A tryptophan in a surface loop was the most distinctive residue of the site on this target, a putative PIN-family toxin from a bacterial toxin-antitoxin system. The binder was a nanobody. All structures and outcomes were computed rather than measured, reflecting how a structure prediction model judged each variant's interface.

Target: MKENIVFDTNVLISGYLWKGKPRQAIHLVRSGKFSLLYCIDSMDELVRVLSAKFQLDAFEIYRVVLDIKSIGKKITISSKEYPINDDYTDNLFINLALDGNAKIIVSGDSHLFKLGEFKGIEILTVNGFLRRFS

Starting nanobody: EVQLVESGGGLVQPGGSLRLSCAASGRDINLKAMAWYRQAPGKGRELVAGILINGHTNYADSVKGRFTISRDNAKNTLYLQMNSLRPEDTAVYYCAANKKLKPFMFDPDDGGLDYWGQGTLVTVSS

Modelled complex:
Amino acid sequence: MKENIVFDTNVLISGYLWKGKPRQAIHLVRSGKFSLLYCIDSMDELVRVLSAKFQLDAFEIYRVVLDIKSIGKKITISSKEYPINDDYTDNLFINLALDGNAKIIVSGDSHLFKLGEFKGIEILTVNGFLRRFS
Amino acid sequence: EVQLVESGGGLVQPGGSLRLSCAASGRDINLKAMAWYRQAPGKGRELVAGILINGHTNYADSVKGRFTISRDNAKNTLYLQMNSLRPEDTAVYYCAANKKLKPFMFDPDDGGLDYWGQGTLVTVSS
Repeated sequence: MKENIVFDTNVLISGYLWKGKPRQAIHLVRSGKFSLLYCIDSMDELVRVLSAKFQLDAFEIYRVVLDIKSIGKKITISSKEYPINDDYTDNLFINLALDGNAKIIVSGDSHLFKLGEFKGIEILTVNGFLRRFS
Repeated sequence: EVQLVESGGGLVQPGGSLRLSCAASGRDINLKAMAWYRQAPGKGRELVAGILINGHTNYADSVKGRFTISRDNAKNTLYLQMNSLRPEDTAVYYCAANKKLKPFMFDPDDGGLDYWGQGTLVTVSS
């Protein structure tokens, strides 16, 4: 059985645009050990950043979306936890992991690391993820 | 259509500094991504640093804090300031670029960059 996992938006951006450890993490998911969780709001955030900040055209954004759908699993969010003050996007990833039964969020964001763990969900750096599972 | 020409390589002592330049020329040279790669003897080509047109940068772990990538869009020139050089930095350094941002573009095995220079040799030796 594949284990469900969450990558934050910055890990996905870095993995799709740069050669490095975030890309190795995406390849590890593609190898079939994990199912990458996403929801409507997390995909919308990724698309918005790729378009507005990085100026990818629609075709290249569509390629990223299709790749995530091919290695991932769509979750409908119903949880409303807000353990991180004034950070809607980080709380979105917490709720995605809760509703998708993921035990791991891979992130480089220090706001998520201040939380450490939430309801059995462990927060790992990209390096920590790769060291444990590669 | 797009030509990239590196310059600034040479022999330098350990701890020294060197600045590489890459001049871009040709038709429609709106380059959205540029990067420096290097290839040491007997090794594969590796990304050293990349820079996007929006100013975002990325560095290999081995060069963070020592190297700085920058670009001058008016001159269509890419730079790499290399400080605190070490013998393991010895390599041929290549300039590379794309006109568009693409997923997986900085890995030659996963898609690669479209335009490449001929390279400039950097030797760090006593």

Numbering ran sequentially along each chain, without an antibody scheme. In the starting nanobody's CDR2 loop, Leu52, His56 and Asn58 covered that tryptophan, Trp18, and the target's Phe54. In CDR3, Lys100 paired with the target's Asp57, Pro103 rested on a helix, Phe104 made a backbone hydrogen bond with the target's Tyr16, and Phe106 touched its Leu17 and Trp18.

## Round 1: Lys102Arg

For Lys102Arg in CDR3, the model expected binding to fall. Lysine had rested against the target's Glu60, whereas the arginine variant could not be placed reliably. Keeping the positive charge was evidently not enough in this setting, and the starting design remained the current lead.

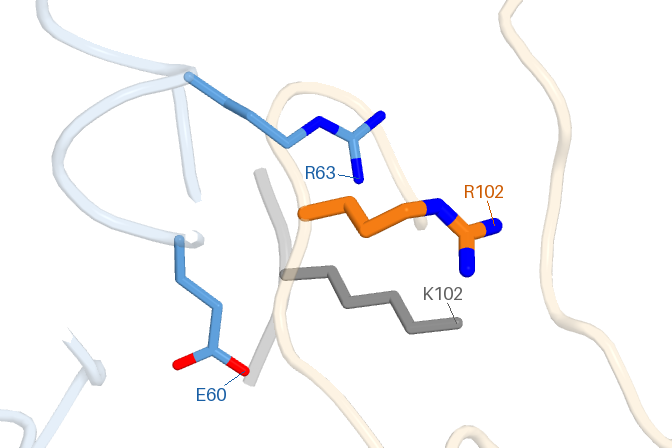
Lys102Arg, with the old side chain in gray, the new one in orange, and the target's Glu60 and Arg63 in blue. Each close-up shows one of several predicted models, with close polar atoms joined by dashes; the text counts only contacts that most of the models share.

## Round 2: Lys102Asn

With Lys102Asn, predicted binding weakened. No dependable pose emerged. Asparagine, shorter and uncharged, may have been a poorer partner for the target's acidic Glu60, and lysine stayed.

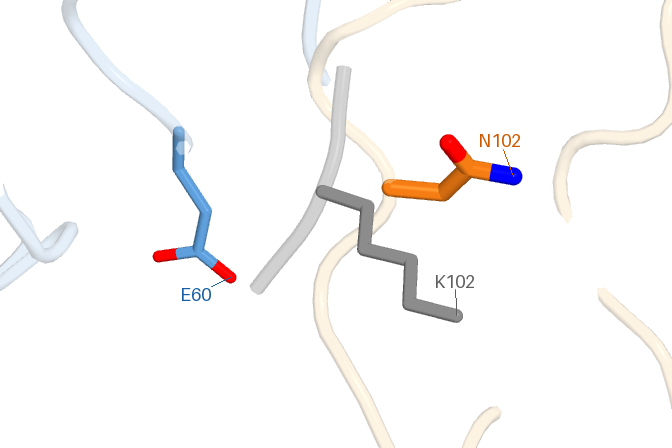
Lys102Asn beside the target's Glu60.

## Round 3: Leu101Ile

Modelled binding to the target, given Leu101Ile in CDR3, rose. Leucine had touched the target's Phe54 and Leu56. Isoleucine kept Leu56 and met Glu60, adding a backbone hydrogen bond to it. The binder's Lys32 gained salt bridges with the target's Asp57 and Glu60, while its Asp61 lost one with Lys21, and Lys102 shifted from Glu60 to Arg63. Branching nearer the backbone may have reseated the loop. This variant became the current lead.

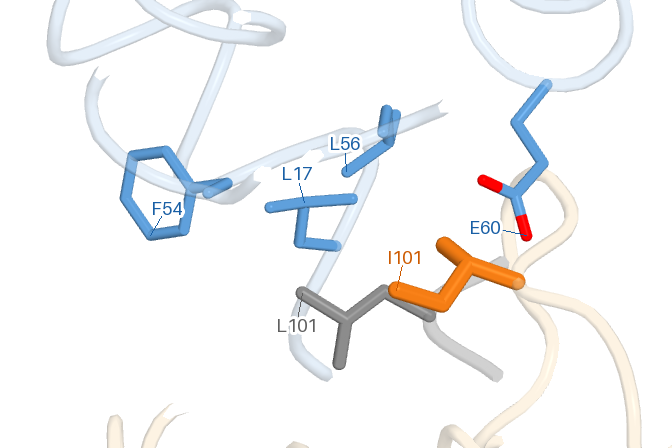
Leu101Ile among the target's Leu17, Phe54, Leu56 and Glu60.

## Round 4: Pro103Gly and Phe104Tyr

Together, Pro103Gly and Phe104Tyr pushed predicted binding downward. Proline had fitted against the target's Tyr16, Arg63 and Val64, and phenylalanine against Tyr16, Arg23, Ile26 and His27. The variant's placement was uncertain. Glycine may have loosened CDR3, but this round could not separate the changes, and neither was kept.

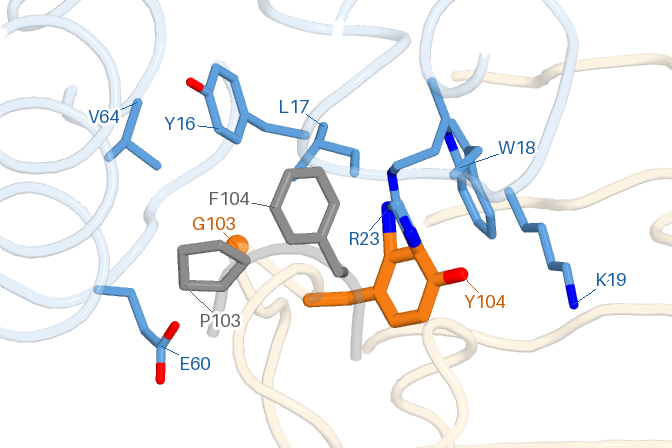
Pro103Gly and Phe104Tyr with target residues including Tyr16, Arg23, Glu60 and Val64.

## Round 5: Ile101Tyr

For Ile101Tyr, the model expected binding to fall sharply. It found no convincing arrangement of the complex. The space beside the target's Leu56 and Glu60 had accepted leucine and isoleucine but was probably too small for an aromatic ring, and isoleucine stayed.

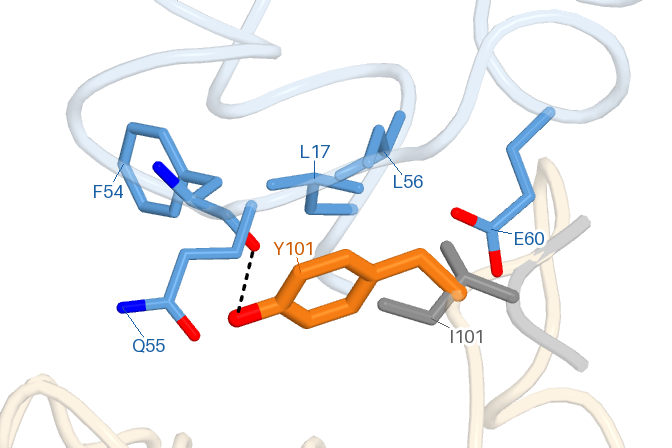
Ile101Tyr near the target's Leu17, Phe54, Leu56 and Glu60.

## Round 6: Pro103Asn

With Pro103Asn, computed binding weakened greatly, and the pose became unreliable. Proline had offered a rigid backbone and a nonpolar ring to the target's Tyr16, Arg63 and Val64. Flexible, polar asparagine presumably supplied neither, and it was discarded.

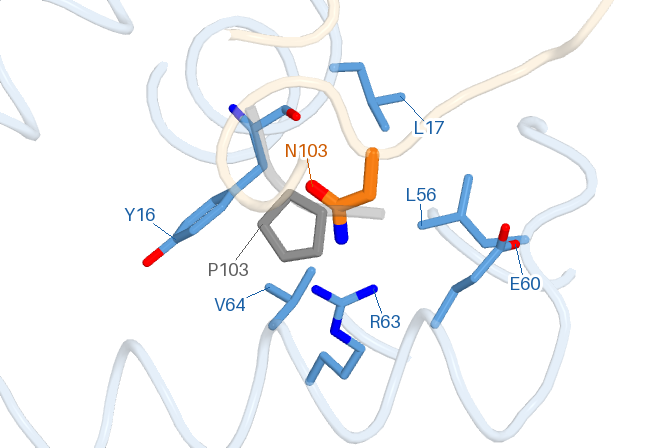
Pro103Asn facing the target's Tyr16, Glu60, Arg63 and Val64.

## Round 7: Asn54Asp and Ile101Val

Predicted binding, given Asn54Asp and Ile101Val, dropped steeply, leaving no trustworthy pose. Asn54 in CDR2 had hydrogen-bonded to the backbone of the target's Lys53. Aspartate cannot donate such a bond, and valine offered less surface to the target's Leu56. Either or both could have been responsible, and the pair was dropped.

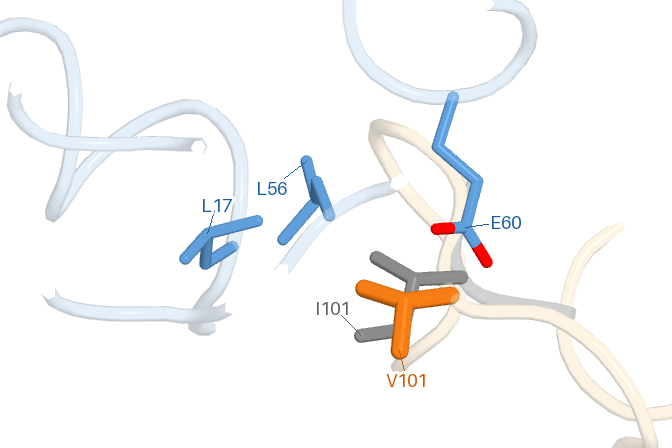
Ile101Val laid onto the earlier design's pose, beside the target's Leu17, Leu56 and Glu60.

## Round 8: Leu52Thr

Leu52Thr pushed modelled binding far downward. Leucine had lain against the target's Trp18, and the variant could not be positioned with confidence. Smaller, more polar threonine probably covered the indole ring poorly. Leucine was retained.

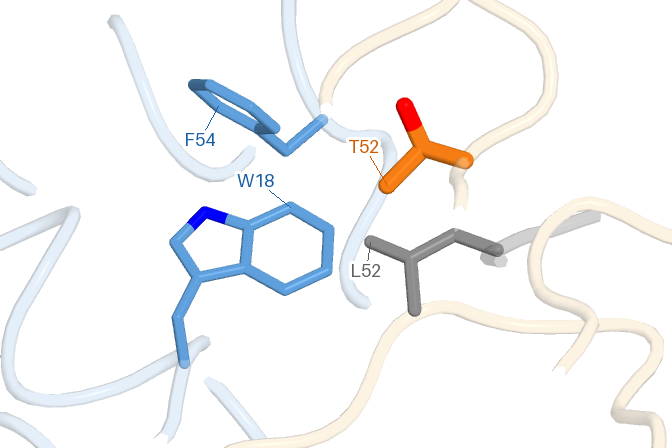
Leu52Thr next to the target's Trp18 and Phe54.

## Round 9: Lys102Arg beside Ile101

For Lys102Arg, now alongside Ile101, the model expected binding to rise. Lysine had leaned on the target's Arg63. Arginine reached Glu60, as did the binder's Pro103, although it remained near the like charge of Arg63. The Lys32 salt bridges and Ile101 hydrogen bond disappeared, so the contacts did not fully explain the gain.

This variant became the current lead. The same change had fared worse beside Leu101, showing how a neighbour could reverse a predicted effect.

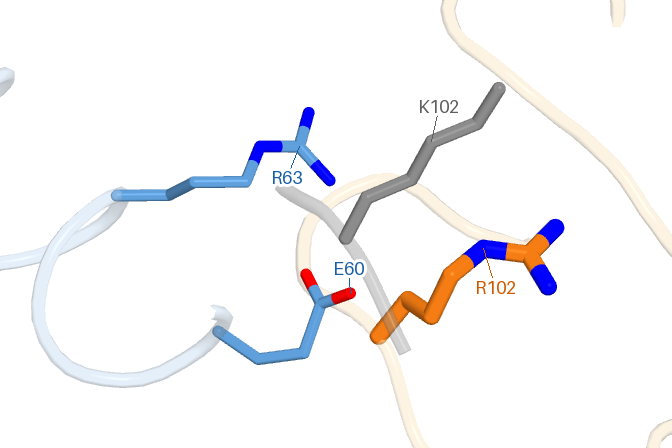
Lys102Arg with the target's Glu60 and Arg63.

## Round 10: His56Asp and Pro108Gly

With His56Asp in CDR2 and Pro108Gly in CDR3, predicted binding improved greatly. Histidine had touched the target's Phe54. Aspartate kept that contact and also met Trp18, forming a hydrogen bond, presumably with the indole NH.

Proline had only grazed the target's Lys19, and glycine made no lasting contact, but the binder's Met105 gained a backbone hydrogen bond to the target's Arg23. Glycine may have let CDR3 settle differently. Neither change could be credited alone, and both entered the current lead.

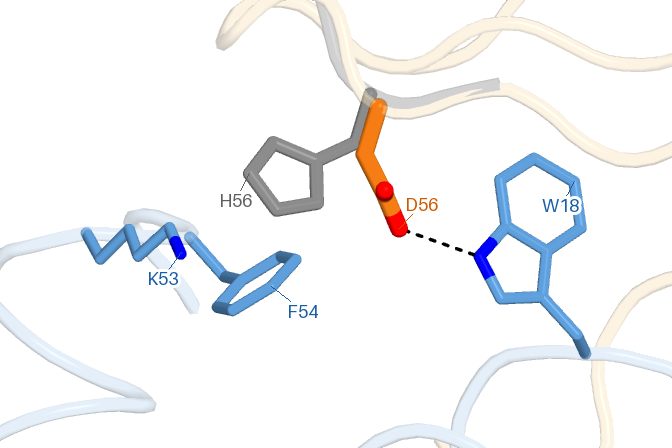
His56Asp among the target's Trp18, Lys53 and Phe54.

## Round 11: Asn54Ala

Computed binding, given Asn54Ala, stayed about level. Alanine gave up the hydrogen bond to the target's Lys53 backbone and the contact with Phe54. The binder's Asp56 left Trp18 for a salt bridge with Lys53, perhaps compensating. Asparagine thus seemed dispensable, although it was retained.

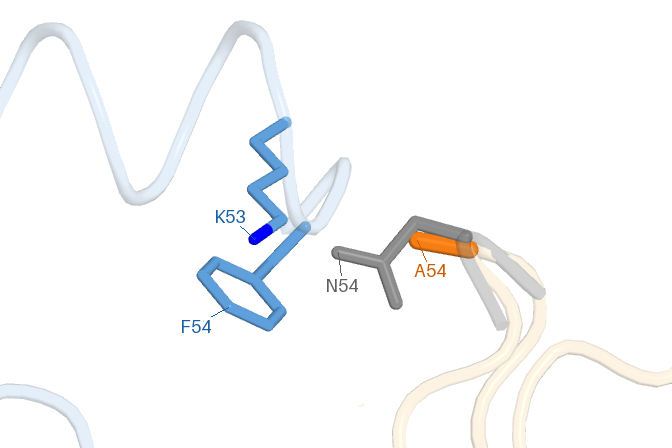
Asn54Ala near the target's Lys53 and Phe54.

## Round 12: Ile29Val and Leu113Phe

Ile29Val in CDR1 and Leu113Phe in CDR3 pushed predicted binding essentially nowhere. Neither position held a steady contact before or after. Elsewhere, the binder's Ile101 gained contact with the target's Phe54, while Asn54 and Asp56 lost their hydrogen bonds to the target, suggesting that those bonds were not essential. The current lead stood.

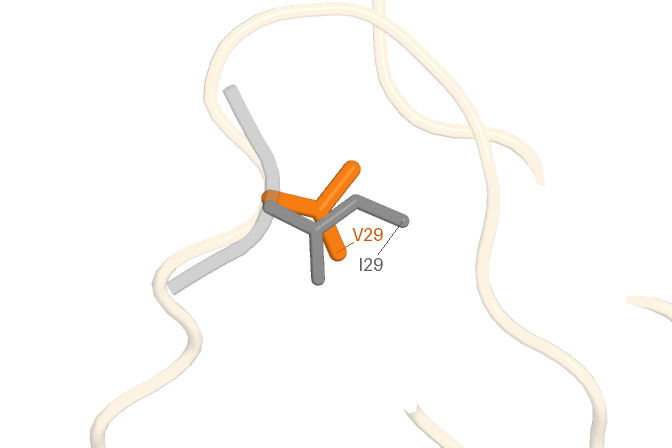
Ile29Val, with no target residue close enough to be drawn.

## Round 13: Ile53Leu and Phe106Ile

For Ile53Leu with Phe106Ile, the model expected binding to fall sharply, and it gave no reliable pose. Ile53 in CDR2 had merely brushed the target's Gln55, whereas Phe106 had rested on Trp18. Losing that aromatic contact was a plausible cause, but the changes were not tested separately. Both were set aside.

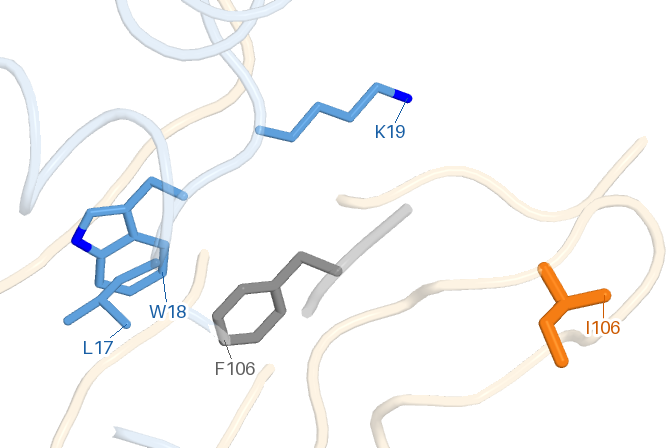
Phe106Ile laid onto the earlier design's pose, beside the target's Leu17, Trp18 and Lys19.

## Round 14: Asp56Glu

With Asp56Glu, modelled binding held roughly steady. The longer side chain kept contact with the target's Phe54 but exchanged the Trp18 interactions for a salt bridge with Lys53. A carboxylate here could apparently use either partner. Aspartate stayed.

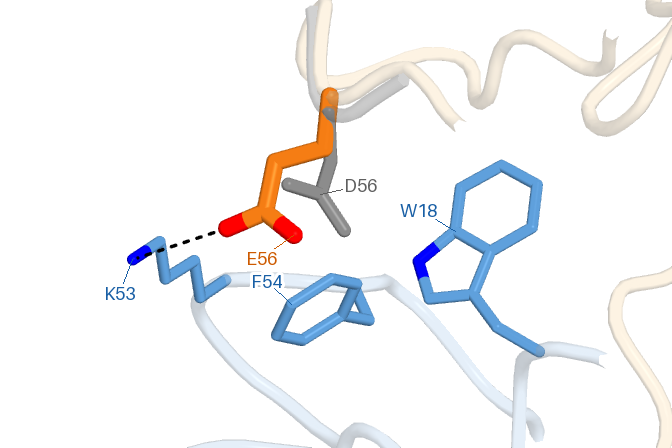
Asp56Glu with the target's Trp18, Lys53 and Phe54.

## Round 15: Ile51Phe and Leu52Ile

Predicted binding, given Ile51Phe and Leu52Ile in CDR2, dropped. Either residue at position 51 only skimmed the target's Trp18, while Ile52 kept Trp18 and Phe54 and added Leu17. The target's Phe54 gained contact with the binder's Ile101 and lost it with Asn54. These contacts did not explain the decline, and neither change was kept.

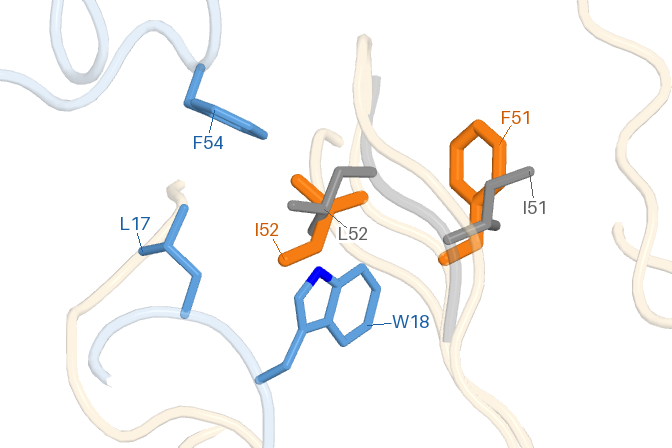
Ile51Phe and Leu52Ile beside the target's Leu17, Trp18 and Phe54.

## Round 16: Phe104Tyr

Phe104Tyr alone moved computed binding hardly at all. Tyrosine preserved the packing and backbone bond with the target's Tyr16, touched Arg23 and His27, and hydrogen-bonded to Arg30 and Asp67. The new bonds may only have offset the cost of taking polar groups out of water, and phenylalanine stayed. The result pointed to glycine as the likelier liability in round 4, although the background differed.

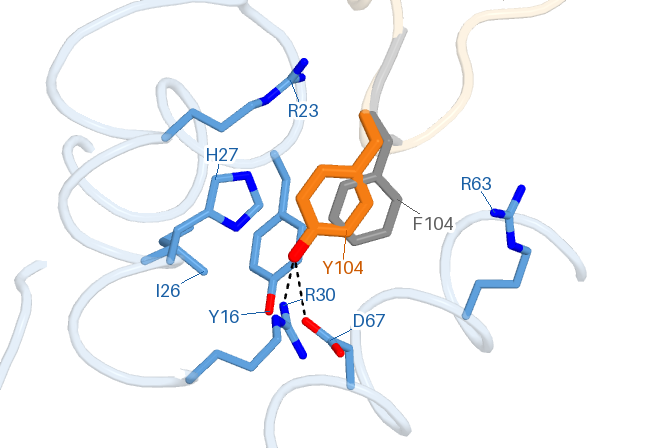
Phe104Tyr among target residues including Tyr16, Arg23, His27, Arg30 and Asp67.

## The resulting design

The best design was that of round 10, carrying His56Asp, Leu101Ile, Lys102Arg and Pro108Gly. It was predicted to bind far better than the start, with a confidently modelled interface.

Final nanobody: EVQLVESGGGLVQPGGSLRLSCAASGRDINLKAMAWYRQAPGKGRELVAGILINGDTNYADSVKGRFTISRDNAKNTLYLQMNSLRPEDTAVYYCAANKKIRPFMFDGDDGGLDYWGQGTLVTVSS

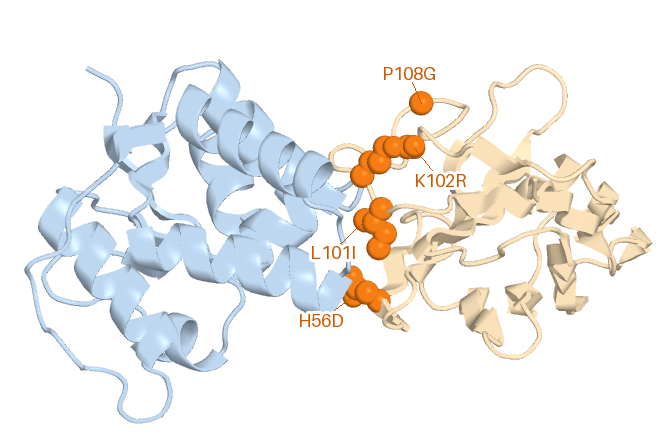
The whole final complex, with the target in pale blue, the binder in pale orange and side chains differing from the start as orange spheres.

The predictions favored nonpolar cover for the target's hydrophobic residues: Leu52 against Trp18 and Phe54, Ile101 against Leu17 and Leu56, Pro103 against Tyr16 and Val64, and probably an aromatic residue at 106 against Trp18. Binder position 104 accepted phenylalanine or tyrosine, its backbone bonded to Tyr16.

Around this core, they favored complementary charge. The binder's Lys100, never varied, paired with Asp57, and arginine at 102 suited Glu60 once isoleucine occupied 101. Either acidic residue served at binder position 56, in designs that also had glycine at 108, while position 54 tolerated alanine.

They disfavored a small polar residue at 52, a bulky ring at 101, asparagine at 102 and the loss of proline at 103.